# Side-chain swaps in a minibinder against Streptococcus Veg protein

The target is the Veg protein from Streptococcus.

Target sequence: MSDAFSDVAKMKEIKEGIRTHEGHIVELTLENGRKREKNKQGRIIEVYQSLFIVEFEDPNNTYVESYTYSDILTEKILIHYLD

Starting minibinder sequence: YSEEEKKRLLELFREGAKLKKKLSEGPSEETSKKFSKVAIEFANIIGENGPVKKSKILEALKEDEVKVIALMARALINIDPAQRKNVREILKGQ

All structures here are computer models, and every effect on binding is a prediction drawn from them, not a measurement.

## Round 1: R74N and N78F

Swapping in R74N and N78F, both in binder helix 4, sharply decreases predicted affinity. In the starting design, R74 forms a salt bridge with target E65, and N78 hydrogen-bonds to the backbone of target V64. The variant cannot be placed reliably on the target, and the effects of the two swaps cannot be separated. The starting design remains the current lead.

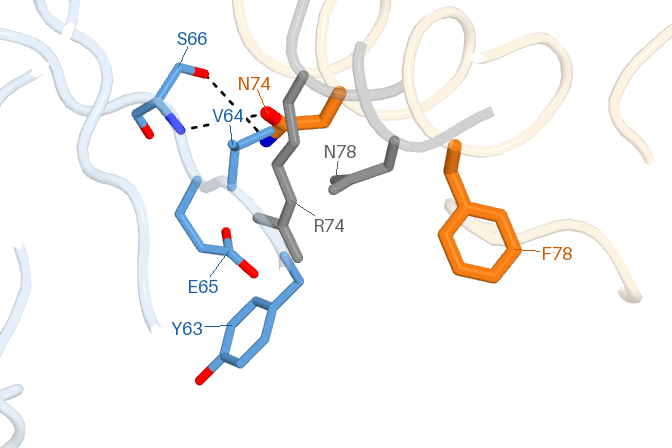
R74N and N78F with target Y63, V64, E65 and S66, showing old side chains in gray, new ones in orange and target residues in blue. Throughout, dashed lines are the polar contacts of just the one model drawn; the discussion ignores those that don't recur across predictions.

## Round 2: R88F

R88F, in binder helix 5, is expected to hurt badly. The arginine pairs with target E46, whereas the phenylalanine variant has no dependable bound model. An aromatic ring cannot replace a salt bridge, which suggests that this charge pair helps position the binder. The swap is dropped.

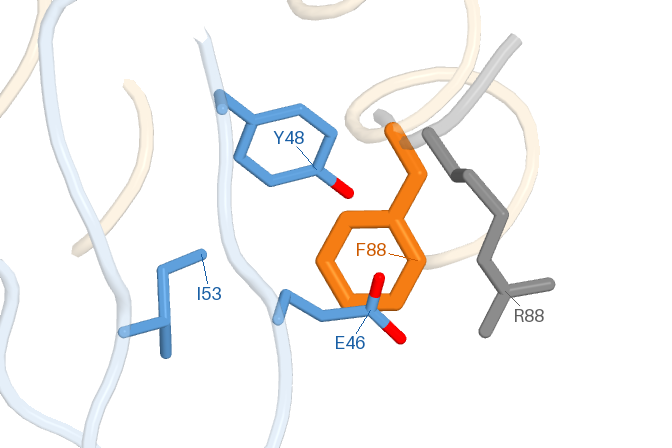
R88F with target E46, Y48 and I53.

## Round 3: R74Q

With R74Q alone, predicted affinity increases greatly. Glutamine gives up the salt bridge to target E65 but still rests against that residue, and it adds a hydrogen bond to the backbone of target S66. Binder K67 also gains contact with target T68. This target strand appears better served by a neutral amide that reaches its backbone than by a charge pair with a side chain. The variant becomes the current lead.

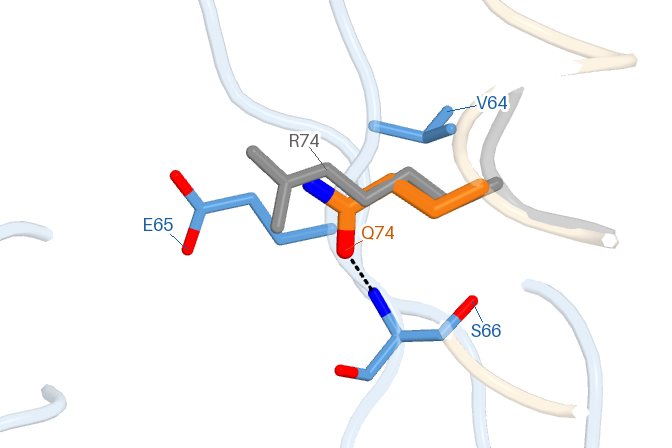
R74Q beside target V64, E65 and S66.

## Round 4: Q74R, P81G and Q94F

Combining Q74R with P81G in helix 5 and Q94F at the binder's C-terminus is expected to hurt severely. Arginine recovers the salt bridge to target E65 but loses the bond to the target S66 backbone. Position 81 has no lasting contact either way, and F94 gains a main-chain hydrogen bond with target Q49. Binder K67 and K92 lose their packing against target T68 and Y48, respectively. Undoing round 3 plausibly explains much of the decline, though the other swaps may contribute. None is kept.

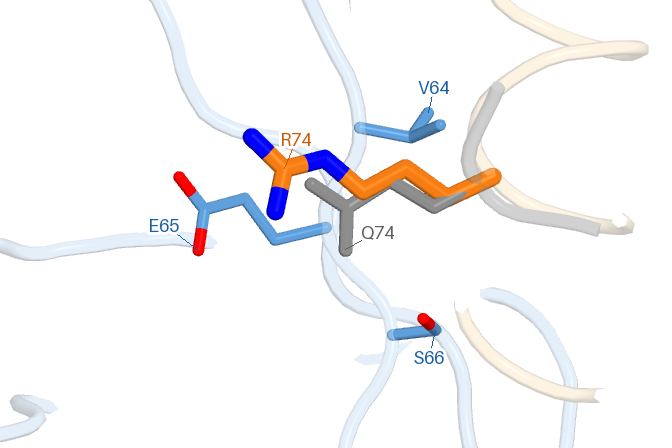
Q74R beside target V64, E65 and S66.

## Round 5: K20Q

Predicted affinity is essentially unchanged by K20Q in binder helix 1. The lysine only grazes target S50, and the glutamine makes no persistent contact, so there seems to be little to lose here. The current lead keeps K20.

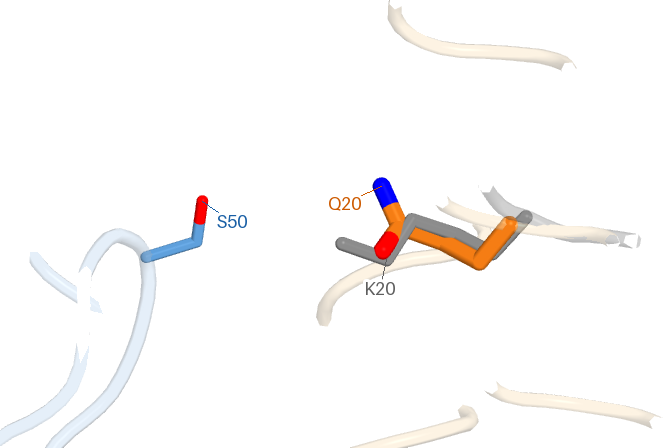
K20Q with target S50.

## Round 6: E5K, I40T and Q83F

Together, E5K, I40T and Q83F, in binder helices 1, 2 and 5, are expected to help. None of these positions touches the target consistently, before or after. The change appears at the binder's tail, where Q94 gains backbone hydrogen bonds with target loop residues Q49 and S50, while K92 leaves target Y48. An indirect effect is possible, but the contacts do not reveal how it arises or which swap matters. All three enter the current lead.

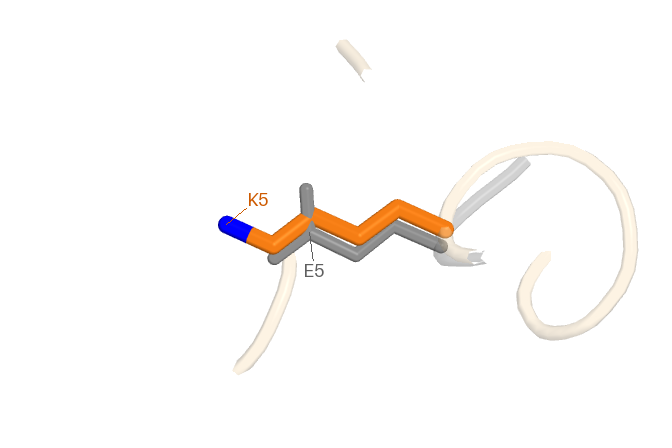
E5K, with no target residue near enough to be drawn.

## Round 7: K67V

K67V, in binder helix 4, decreases predicted affinity. Lysine lies against target T68 and forms a salt bridge with target D71, while the short, uncharged valine only brushes T68. The salt bridge from binder E63 to target K76 also disappears, along with some of the tail's hydrogen bonds. Both reach and positive charge probably matter at this position, and K67 stays.

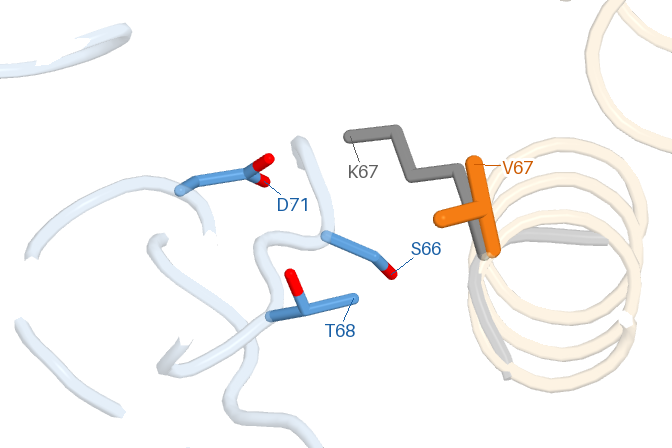
K67V with target S66, T68 and D71.

## Round 8: Q74V

Predicted affinity decreases steeply with Q74V. Valine nestles among target I53, V64, E65 and S66, but its side chain cannot make glutamine's hydrogen bond to the S66 backbone. Binder K67, L91 and Q94 also lose contacts with target T68, L51 and Q49, respectively, although binder K92 returns to target Y48. Broader nonpolar packing seems a poor substitute for the polar bond. The swap is discarded.

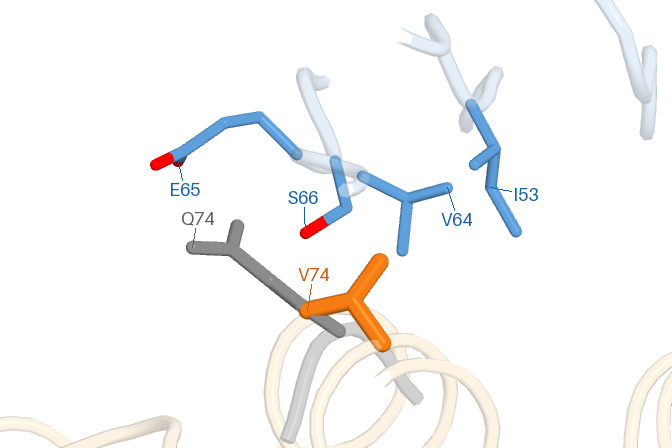
Q74V among target I53, V64, E65 and S66.

## Round 9: R84Q and R88Y

The helix 5 pair R84Q and R88Y is expected to hurt. In the current lead, both arginines form salt bridges with target E46, and R84 also lies against target I45 and bonds to its backbone. Q84 still touches E46 and hydrogen-bonds to it but loses I45, while Y88 leans on target Y48. Binder Q94 loses its bonds to target S50. Removing the positive charge around E46 is a likely cause, and neither swap is carried forward.

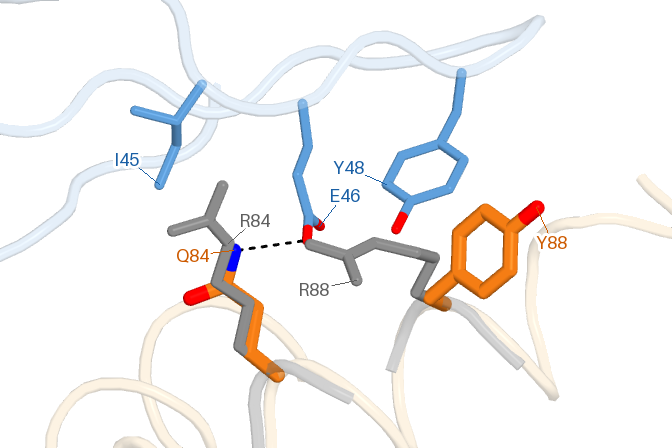
R84Q and R88Y with target I45, E46 and Y48.

## Round 10: K20N, R84A and R88K

When K20N accompanies R84A and R88K, predicted affinity decreases. N20 loses a marginal contact with target S50, A84 gives up the hold on target I45 and E46, and K88 merely skims target E46 and Y48. Binder Q94 also loses a bond to S50. As in round 9, E46 is left without its salt bridges to the binder, a plausible shared cause, though no single swap is isolated. The current lead stands.

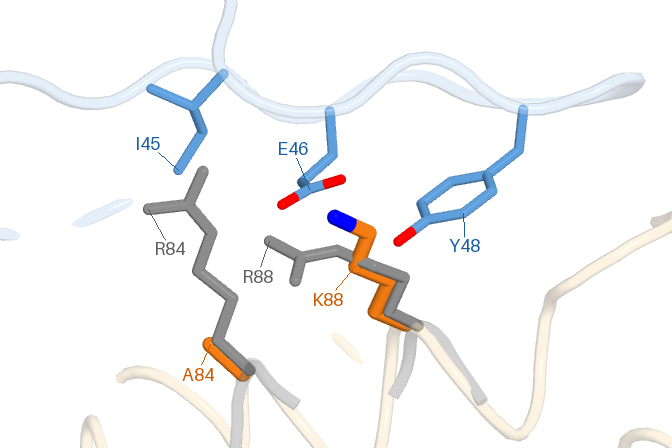
R84A and R88K with target I45, E46 and Y48.

## Round 11: K67M, Q74A and L91E

A large decrease in predicted affinity follows K67M, Q74A and L91E. No trustworthy bound arrangement emerges, so only the old contacts offer clues. Methionine lacks the charge that paired with target D71, alanine lacks the amide that reached the target S66 backbone, and glutamate puts a charge where leucine covered target Y48 and L51. Any of these could contribute, and all three are dropped.

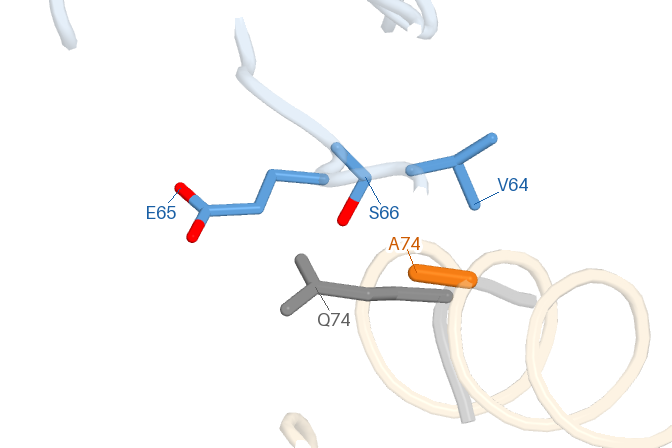
Q74A beside target V64, E65 and S66.

## Round 12: K62A and Q74E

K62A, in binder helix 3, together with Q74E is expected to hurt. Position 62 has no stable target contact in either form. E74 rests against target V64 and E65 and hydrogen-bonds to both the backbone and side chain of target S66. Binder K92 regains target Y48, but Q94 loses its bonds to target Q49 and S50. A negative charge beside target E65 may cancel the benefit of the new bonding, although a role for K62A cannot be excluded. Neither swap is retained.

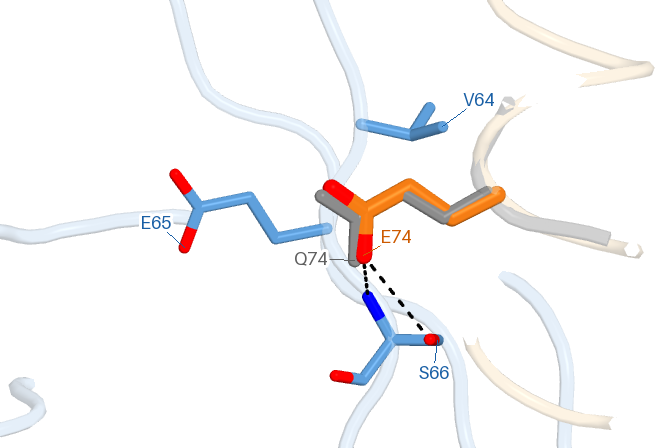
Q74E beside target V64, E65 and S66.

## Round 13: I77D

I77D, in binder helix 4, strongly decreases predicted affinity. Both side chains touch target V64, but aspartate sets a carboxylate against a nonpolar group, probably shedding water with no compensating partner. Binder R84 also loses its bond to the target I45 backbone and its packing against I45 and E46. Added packing of binder K67 with target D71, and of R88 with target E46, does not make up the difference. I77 stays.

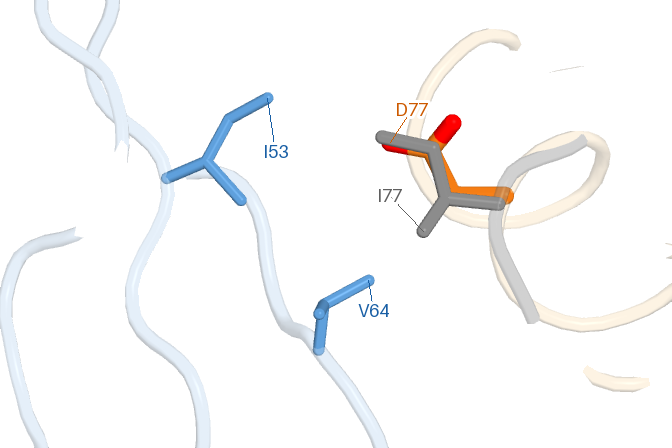
I77D with target I53 and V64.

## Round 14: Y1P and E65P

Predicted affinity increases with Y1P at the binder's N-terminus and E65P in its helix 4. Neither position holds a lasting contact with the target before or after, so the contacts do not explain the gain. Proline restricts the backbone and can suit the first turn of a helix, but such an effect here is conjecture. Both swaps join the current lead.

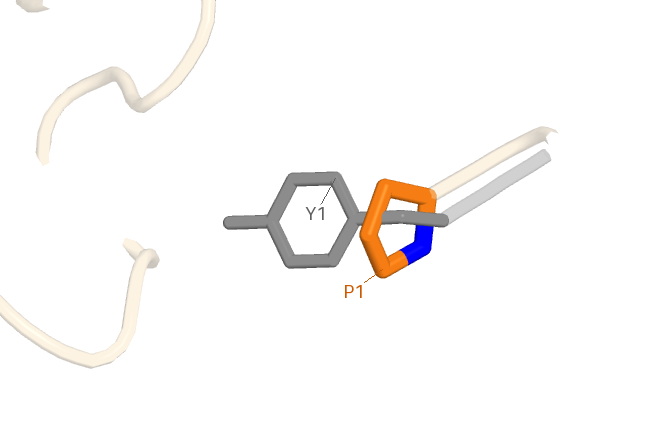
Y1P, with no target residue close enough to appear.

## Round 15: V66L and A70I

V66L and A70I, both in binder helix 4, are expected to hurt greatly. L66 keeps valine's contacts with target S50 and T68. I70 keeps alanine's contact with target L51 and its backbone bond to target S66, and now also presses against target S66, Y67 and T68. Binder K67, however, leaves T68 and sits near the like charge of target K76. The extra bulk may crowd a closely fitting helix, so more contact need not mean a better fit. The pair is dropped.

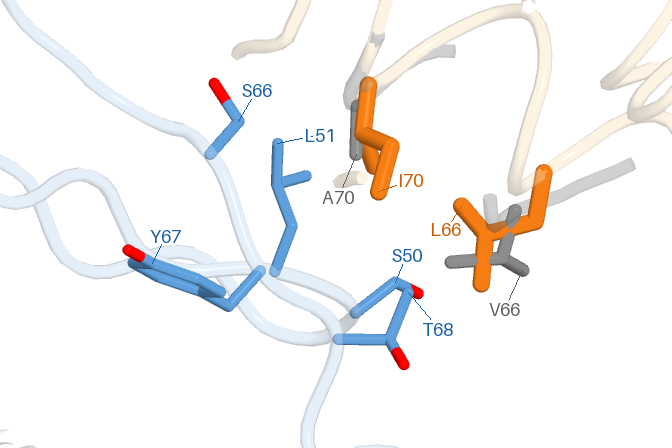
A70I and V66L with target S50, L51, S66, Y67 and T68.

## Round 16: K20L and L91I

K20L with L91I leaves predicted affinity about level. L20 loses the faint contact with target S50, while I91, in helix 5, covers target Y48 and L51 as leucine does. Binder R88 and K92 gain contact with Y48, and Q94 loses its main-chain pairing with target Q49 and S50. The hydrophobic patch appears to accept either isomer. The current lead is unchanged.

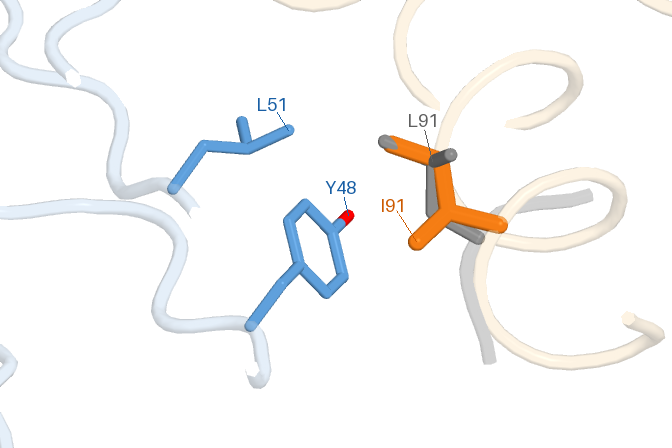
L91I with target Y48 and L51.

## Round 17: R84K

R84K makes no appreciable difference to predicted affinity. Lysine stays against target I45 but loses the bond to its backbone, and it forms a salt bridge with target E55 in place of E46. With binder R88 still serving E46, a long positive side chain at 84 seems able to use either acidic partner. The current lead retains R84.

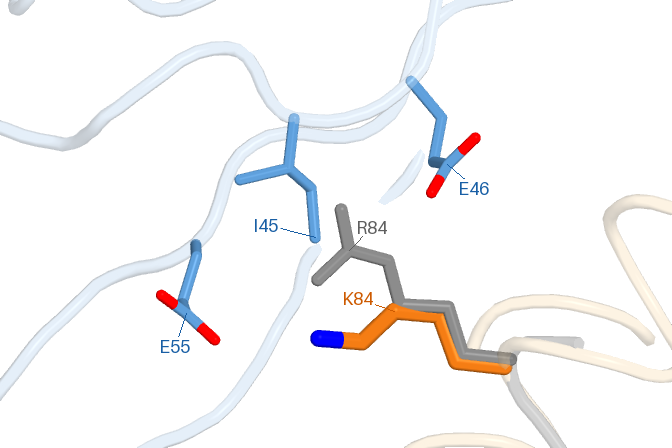
R84K with target I45, E46 and E55.

## Round 18: V66Q, A73L and G93V

V66Q and A73L in helix 4, with G93V in the binder's tail, decrease predicted affinity. Q66 keeps target S50 but loses T68, and V93 loses glycine's slight contact with target Q49. Where A73 hardly reaches target S66, L73 fits against target L51, I53 and S66. Meanwhile, binder A70 and L91 both lose L51, and A70 loses its backbone bond to S66. The leucine may displace its neighbors, but its effect is not isolated. None of the swaps is kept.

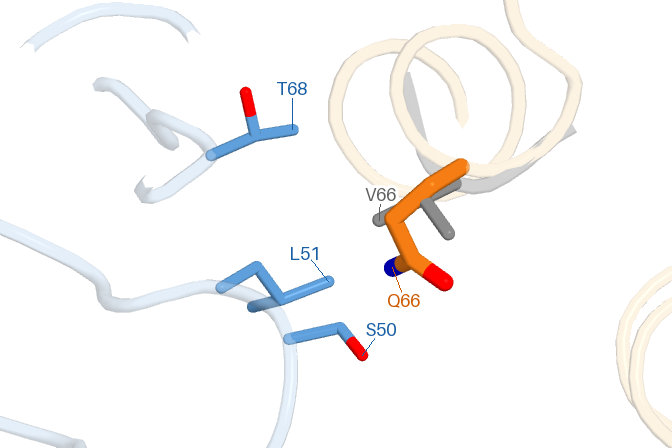
V66Q with target S50, L51 and T68.

## The resulting design and the target's preferences

The best design is the lead from round 14, which carries Y1P, E5K, I40T, E65P, R74Q and Q83F. Its interface is modelled with confidence, and its predicted affinity is far above that of the starting design.

Final sequence: PSEEKKKRLLELFREGAKLKKKLSEGPSEETSKKFSKVATEFANIIGENGPVKKSKILEALKEDPVKVIALMAQALINIDPAFRKNVREILKGQ

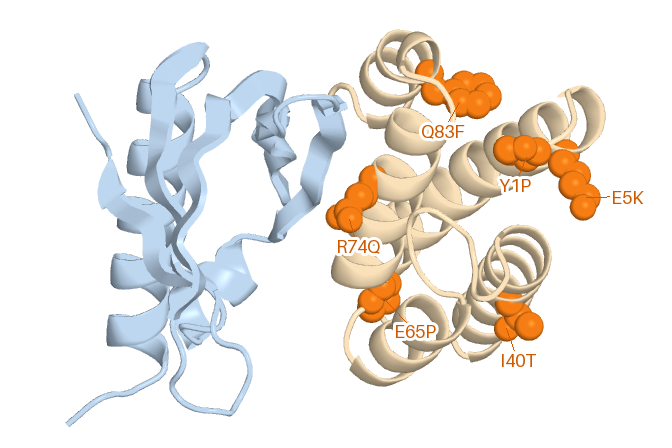
The whole final complex, with the target in pale blue, the binder in pale orange and side chains that differ from the start as orange spheres.

The predictions favor an interface carried by binder helices 4 and 5. The clearest preference is for glutamine at 74, which reaches the target S66 backbone without placing a negative charge beside target E65. They also favor a long positive side chain at 67 for target D71 and a hydrophobic one at 77 for target V64. Compact residues at 66, 70 and 73 and asparagine at 78 appear suitable, although that evidence comes only from combined swaps.

On helix 5, the predictions favor arginine at 88 for target E46, arginine or lysine at 84, and leucine or isoleucine at 91 over target Y48 and L51. At the edges of the modelled interface, binder E63 pairs with target K76, and the backbone of binder Q94 bonds to target Q49 and S50. Swaps away from the interface can also be expected to help, for reasons the contacts leave open.

The models argue against removing the positive charges that face target E46 and D71, putting acidic side chains against nonpolar patches, trading the hydrogen bond at binder position 74 for hydrophobic packing, and adding bulk where helix 4 already lies close to the target.